# Side-chain changes in a minibinder against muconolactone D-isomerase

The target, muconolactone D-isomerase from Pseudonocardiaceae: MNYLVTGTPTGRLLDLPADDRDALMAREREVATALISGGVIVWMWRLPDTDTSVTVWDAESTEALTAHLESLPVFPYTDVEVTELAAHPAFPAPLHAAPRG

The starting design, a 94-residue minibinder: SLGDFEDLSEEEMEIAEEIAEKLEEAESKDEVTNVFANAVGNYEAETVLKIKDYLMEKLEELIEEEEDPERRELLEKTYEIVERNYDRLEELNQ

The two are predicted to dock like this:
């Protein structure tokens, strides 16, 4: 199933000491990259001139999605909204065949 | 070569064995991805990179020994996800 996730950092993130925030964001990048590489985060954008993220996720359930969101180091510092998405019949299936070699 | 990981410390071997067990128990793409996400979130990238060969060889062994076609297909998908994650982690740490 696909989910639209909107995440807005709270003031608690900015209240962290700079070194702690930098370390958190470095871990965030690594965890998010694992979710991307695992095919769980499919699309990632940021609203212009904000720190709000807009992402599309592919997870087997809302429970699985919640576990993924909770694995992100920034999750305790983020206001998250989740909207379930259905396939649009006008959108063709993506080409994803990657030849080996 | 099974069990030939002399470059891993005792602590690194314990981490590798813990992650391998979680990967073996995973039943979906989501669970596999969550195991790897938690690993990079909890450990230094250097540590996670250092245990790659252990994890990949363990998964190959599990695939080879598995007789149930559905379980074998799940393990093969696990292998692909873990391999892709390592490819990306290596790129980020170049």
């Amino acid at each position: 199933m696909n989910y639209l996730v909107t995440g807005t950092p709270t003031g608690r993130l900015l209240d962290l000491p700079a070194d702690d925030r930098d370390a958190l964001m470095a871990r965030e990048r690594e965890v998010a990259t694992a979710l991307i590489s695992g095919g769980v985060i499919v699309w990632m954008w940021r609203l212009p001139d904000t720190d709000t993220s807009v992402t599309v996720w592919d997870a087997e359930s809302t429970e699985a999605l919640t576990a993924h969101l909770e694995s992100l180091p920034v999750f305790p510092y983020t206001d998250v909204e989740v909207t379930e998405l259905a396939a649009h019949p006008a959108f063709p299936a993506p080409l994803h065949a990657a030849p080996r070699g | 070569s099974l069990g030939d990981f002399e470059d891993l410390s005792e602590e690194e071997m314990e981490i590798a064995e813990e992650i391998a067990e979680k990967l073996e128990e995973a039943e979906s793409k989501d669970e596999v991805t969550n195991v790897f996400a938690n690993a990079v979130g909890n450990y230094e990238a250097e540590t996670v990179l250092k245990i790659k060969d252990y994890l990949m060889e363990k998964l190959e062994e599990l695939i080879e020994e598995e007789e149930d076609p559905e379980r074998r297909e799940l393990l093969e998908k696990t292998y692909e996800i873990v391999e892709r994650n390592y490819d990306r982690l290596e790129e980020l740490n170049q």

The target site spanned two helical stretches, Arg27 to Gly38 and Ala64 to Ser71, along with strand residues Asp58 and Ala59 and loop residues including Gly39, Val40 and Glu60. The binder faced it mainly with helices 2 and 4. All structures and binding outcomes here were predicted from computer models of the complex, not measured. Each variant was built on, and compared with, the best design up to that point, called the current lead.

## D30N

With D30N, computed binding went down. Binder Asp30, in helix 2, had packed against target Ala59, Glu60, Ala64 and His68, hydrogen-bonding to His68 and the Glu60 backbone. Asparagine removed a like-charge pairing with Glu60, yet the variant could not be placed reliably on the target. The carboxylate's hydrogen bonds may have outweighed that repulsion.

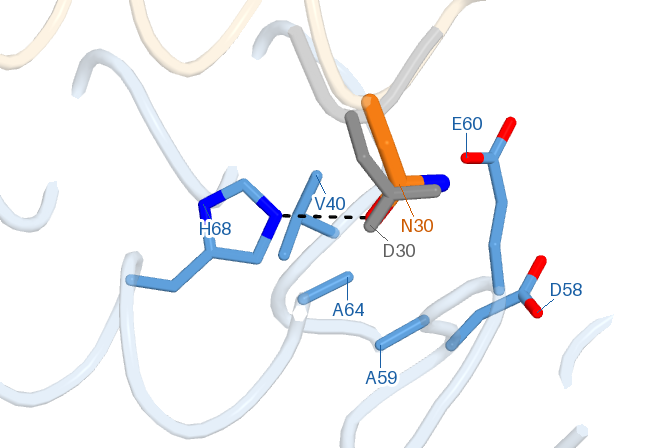
D30N near target Glu60, Ala64 and His68, with the old side chain gray, the new one orange and target residues blue. In every panel, a dashed line is a polar contact in that particular model; only those that persist from model to model count as bonds in the text.

## N85Q

The modelled interface improved with N85Q. In binder helix 4, Asn85 had only rested against target Ala34. Gln85 hydrogen-bonded to the Ala34 backbone and packed on target Ser37, probably because the extra methylene brought its amide within reach. Binder Phe36 also gained contact with target Ala34, while binder Arg88 and Leu92 came away from target Thr33, with Arg88 moving to Ser37. This variant became the current lead.

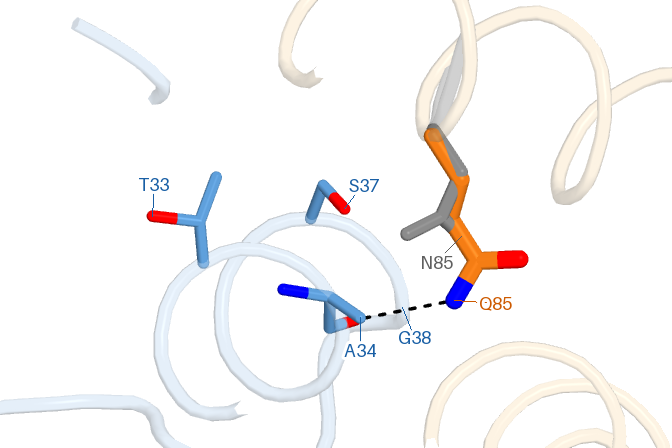
N85Q beside target Ala34 and Ser37.

## G41K

G41K made the modelled interaction much weaker. Binder Gly41, late in helix 2, had hydrogen-bonded through its backbone to target Arg27. The lysine variant had no dependable binding pose, so its contacts could not explain the loss, and it was set aside.

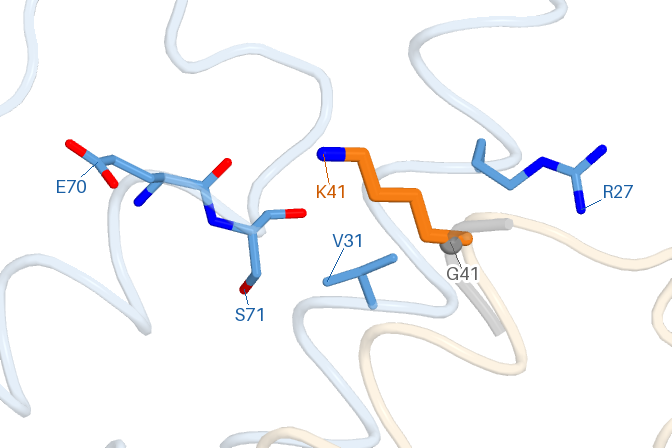
G41K near target Arg27, Val31, Glu70 and Ser71.

## F36Y

Computed binding fell sharply with F36Y. Binder Phe36, in helix 2, had packed against the small, nonpolar target Ala34, and with tyrosine the model found no convincing complex. The added hydroxyl may have lacked room or a hydrogen-bond partner.

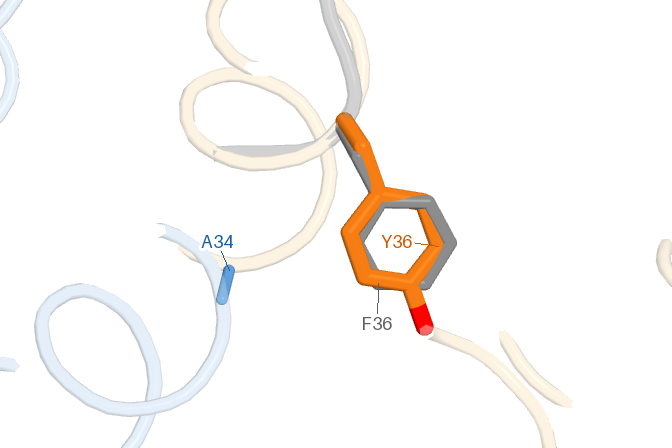
F36Y next to target Ala34.

## K29R

K29R strengthened the modelled interaction. Binder Lys29, near the start of helix 2, had formed a salt bridge with target Asp58 and both packed on target Gly39 and hydrogen-bonded to its backbone. Arginine kept the salt bridge and hydrogen bond, added a bond to the Asp58 backbone, and packed on target Val40 instead.

Its guanidinium group can donate hydrogen bonds in several directions, which likely suited this cluster of acceptors. Although binder Arg88 lost contact with target Ser37, the change joined N85Q in the current lead.

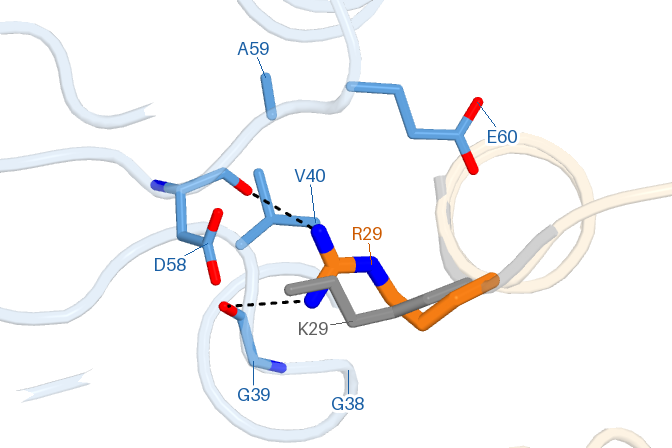
K29R among target Gly39, Val40 and Asp58.

## G41K with Arg29 present

Made on the updated lead, G41K raised computed binding. Here binder Gly41 had only grazed target Arg27 and Val31. Lys41 hydrogen-bonded to Arg27 through its own backbone, bonded to the backbone of target Glu70 and packed on target Ser71, so its length apparently let it link the two target helices.

The two G41K variants differed only at binder position 29, and the contacts did not reveal why their outcomes diverged. Lys41 was carried forward with Arg29 and Gln85.

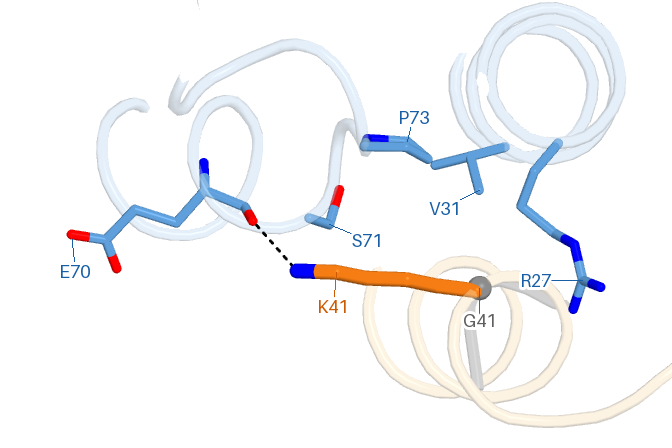
G41K with target Arg27, Glu70 and Ser71.

## T33V

The modelled interface deteriorated badly with T33V. Binder Thr33, in helix 2, had packed on target Leu35, Gly38 and Val40. Valine, similar in shape but without the hydroxyl, kept these contacts and also touched target His68, while binder Arg88 regained target Ser37.

However, binder Asn34 lost its hydrogen bond and packing with His68, and binder Arg29 left target Val40. Disturbing these neighbours may have cost more than the added nonpolar contact was worth.

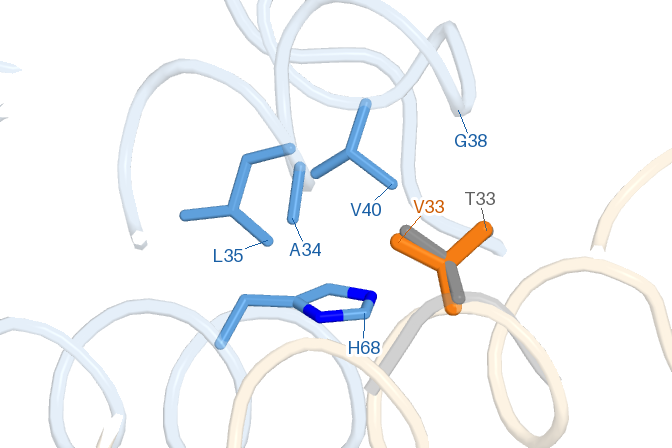
T33V against target Leu35, Gly38, Val40 and His68.

## Y43H

Y43H sent computed binding far down. Binder Tyr43, in the loop after helix 2, had hydrogen-bonded to target Arg27 through its backbone, and the histidine variant settled into no trustworthy pose. Since histidine offers the same backbone atoms, that contact did not explain the result. A smaller, more polar ring may have supported the loop less well.

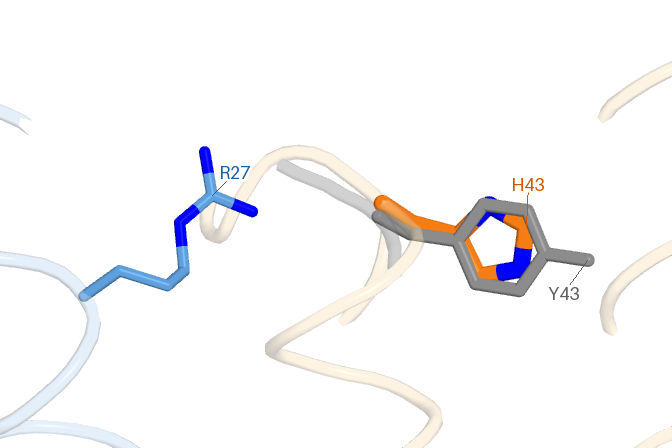
Y43H near target Arg27, with the variant laid onto the earlier design's pose.

## E57N

The modelled interaction stayed about the same with E57N. Position 57 lay in binder helix 3, and neither glutamate nor asparagine made lasting contact with the target, which probably explained why removing the charge mattered little. The current lead kept Glu57.

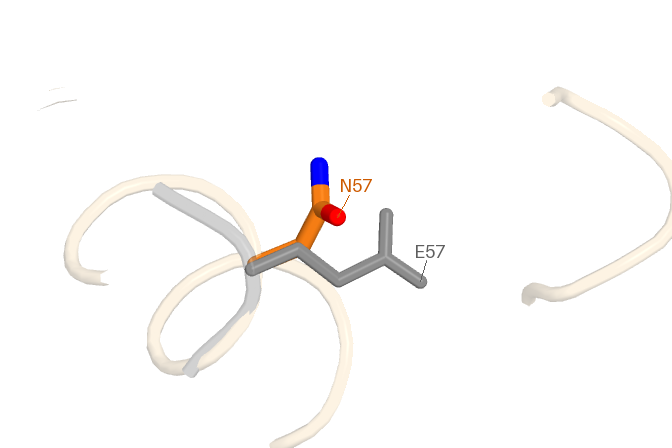
E57N, with no target residue close enough to be drawn.

## E31S

With E31S, the modelled interaction became far weaker. Binder Glu31, in helix 2, had no persistent target contact in the current lead, yet the serine variant could not be docked with confidence. Interface contacts offered no explanation. Serine favors helices less than glutamate does and might have loosened the segment carrying binder Arg29 and Asp30.

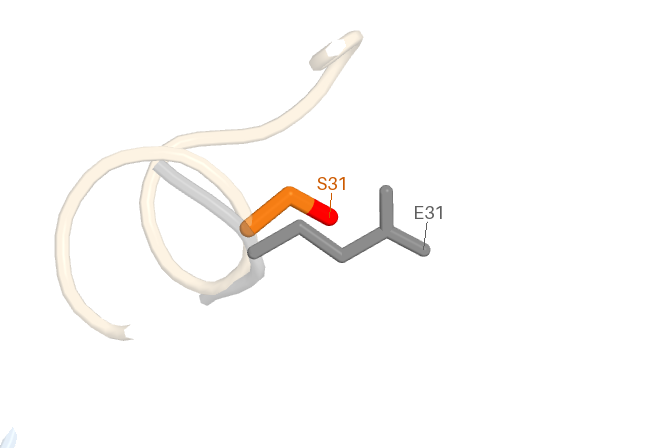
E31S, with no target residue near enough to appear.

## E44F

E44F caused a steep drop in computed binding. Binder Glu44, in the loop after helix 2, had formed a salt bridge with target Arg27, whereas uncharged phenylalanine hardly reached that residue. The backbone hydrogen bonds from binder Val40 and Tyr43 to Arg27 vanished too, suggesting that the salt bridge had held the arginine in position for them.

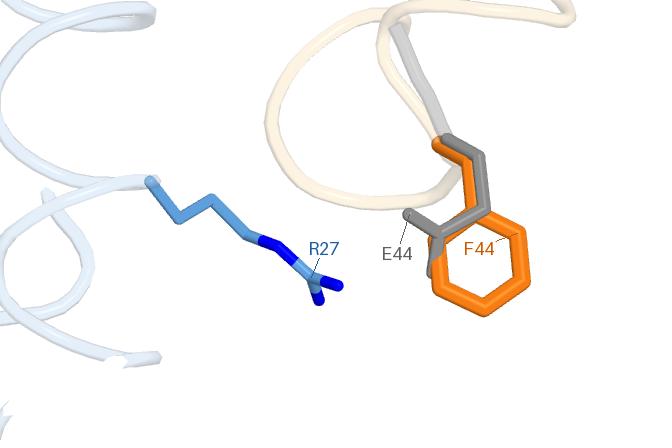
E44F beside target Arg27.

## L89E

The modelled interface was much worse with L89E. Binder Leu89, in helix 4, had packed against target Glu30, and the change put two negative charges close together, a likely source of repulsion. Binder Gln85 lost its hydrogen bond to target Ala34, and binder Asn34 traded target His68 for the backbone of target Ala67. New packing between binder Ile81 and target Gly38 evidently did not compensate.

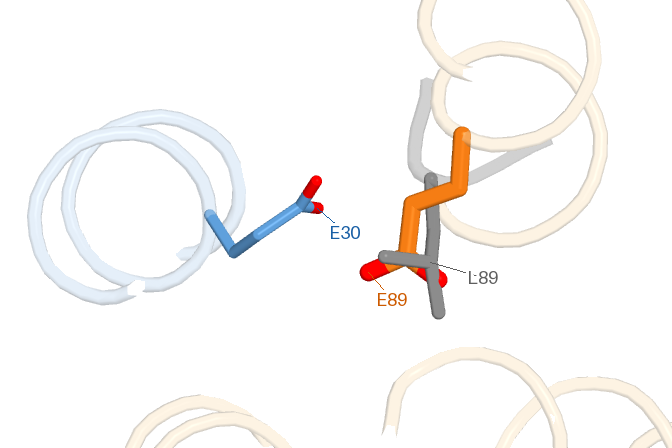
L89E facing target Glu30.

## D30T

Computed binding dropped heavily with D30T. Binder Asp30 had still been hydrogen-bonding to target His68 and the Glu60 backbone, and threonine left the complex without a well-defined pose. As with asparagine, losing the carboxylate was a plausible cause, and branching close to the backbone may also have suited the helix poorly.

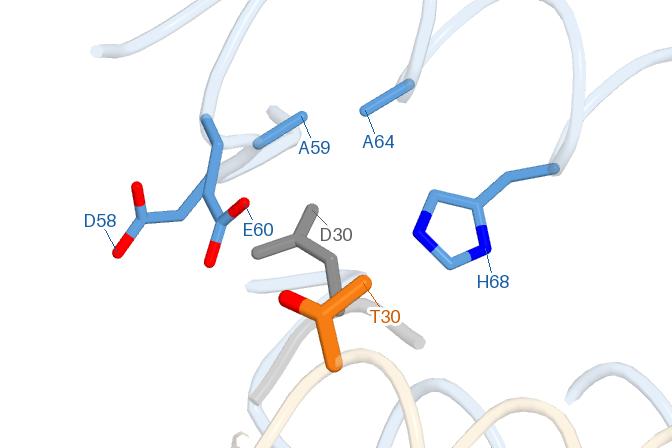
D30T near target Glu60, Ala64 and His68.

## E44D

E44D greatly weakened the modelled interaction. Aspartate preserved the charge of binder Glu44 but made only faint contact with target Arg27, apparently one methylene too short for the salt bridge. Binder Val40 lost its backbone bond to Arg27, and binder Asn34 lost contact with target His68. Together with E44F, this suggested that the position needed both charge and reach.

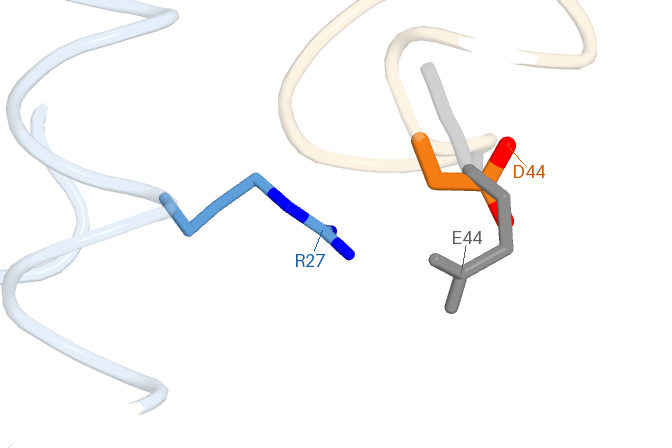
E44D next to target Arg27.

## Y43I

Y43I left computed binding essentially unchanged. Binder Ile43 kept the backbone hydrogen bond that Tyr43 had made to target Arg27. An aromatic ring therefore seemed unnecessary, and the contrast with histidine hinted that hydrophobic character mattered to this loop. Tyr43 stayed in the current lead.

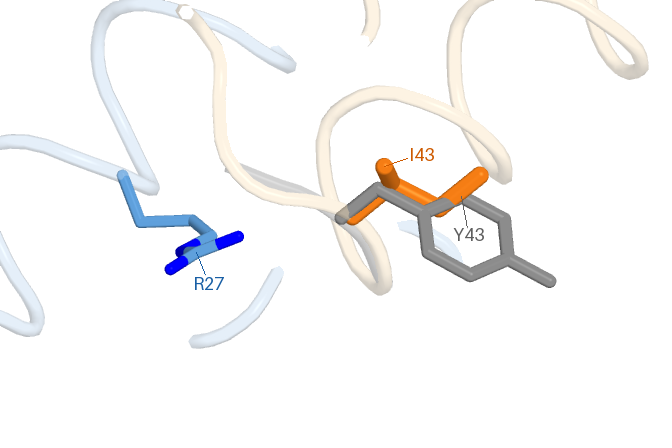
Y43I near target Arg27.

## D30H

The modelled interface deteriorated severely with D30H. Binder His30 hydrogen-bonded to the target Asp58 backbone and packed on target Ala59 and Glu60, but lost aspartate's bonds to His68 and the Glu60 backbone. Binder Arg29 gave up target Val40 and the Asp58 backbone, possibly displaced by the ring.

Further away, binder Thr33 gained a bond to the target Gly38 backbone, and binder Lys41 switched its hydrogen bond from target Glu70 to Ser71. Like asparagine and threonine, histidine seemed unable to stand in for the small carboxylate.

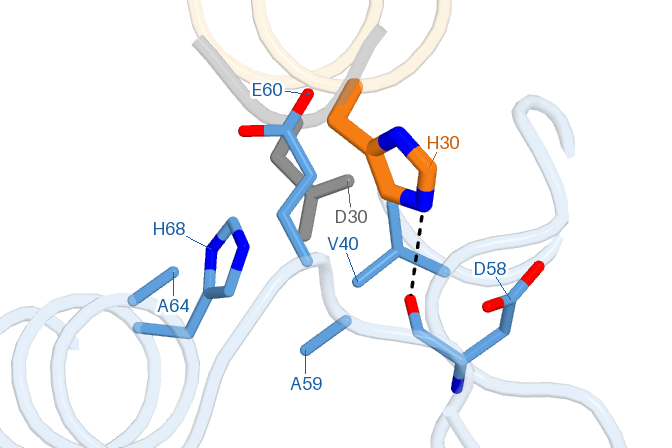
D30H among target Asp58, Ala59, Glu60 and His68.

## The resulting design

The best design combined N85Q, K29R and G41K: SLGDFEDLSEEEMEIAEEIAEKLEEAESRDEVTNVFANAVKNYEAETVLKIKDYLMEKLEELIEEEEDPERRELLEKTYEIVERQYDRLEELNQ

Its computed binding was far stronger than that of the starting design, and its interface was predicted with confidence.

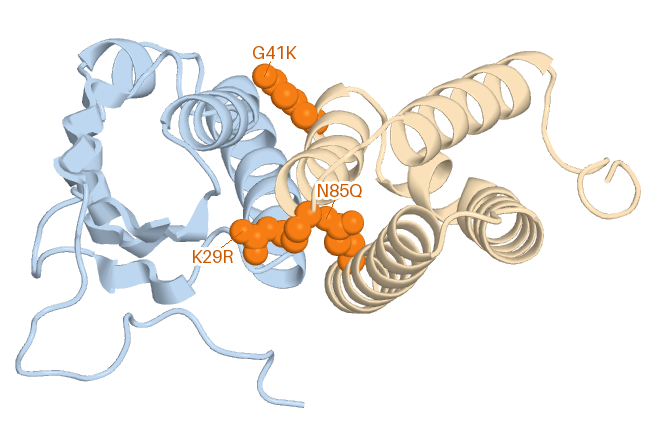
The whole final complex, with the target pale blue, the binder pale orange and the side chains that differ from the start as orange spheres.

## What this target wants from a binder

The predictions favored long polar side chains that reached the target backbone: binder Arg29 at target Gly39 and Asp58, binder Gln85 at target Ala34, and binder Lys41 at target Glu70, though Lys41 helped only with Arg29 present. They also favored two specific acids, binder Asp30 for target His68 and the Glu60 backbone, and binder Glu44 for target Arg27.

For packing, the models preferred binder Thr33 against target Leu35, Gly38 and Val40, binder Phe36 against target Ala34, and binder Leu89 against target Glu30. Binder position 43 accepted tyrosine or isoleucine, and position 57 tolerated losing its charge.

The predictions argued against replacing binder Asp30, shortening or neutralizing binder Glu44, and placing an acid opposite target Glu30. They also disfavored T33V, F36Y, Y43H and E31S in the binder, so neither a similar shape nor distance from the target made a change safe.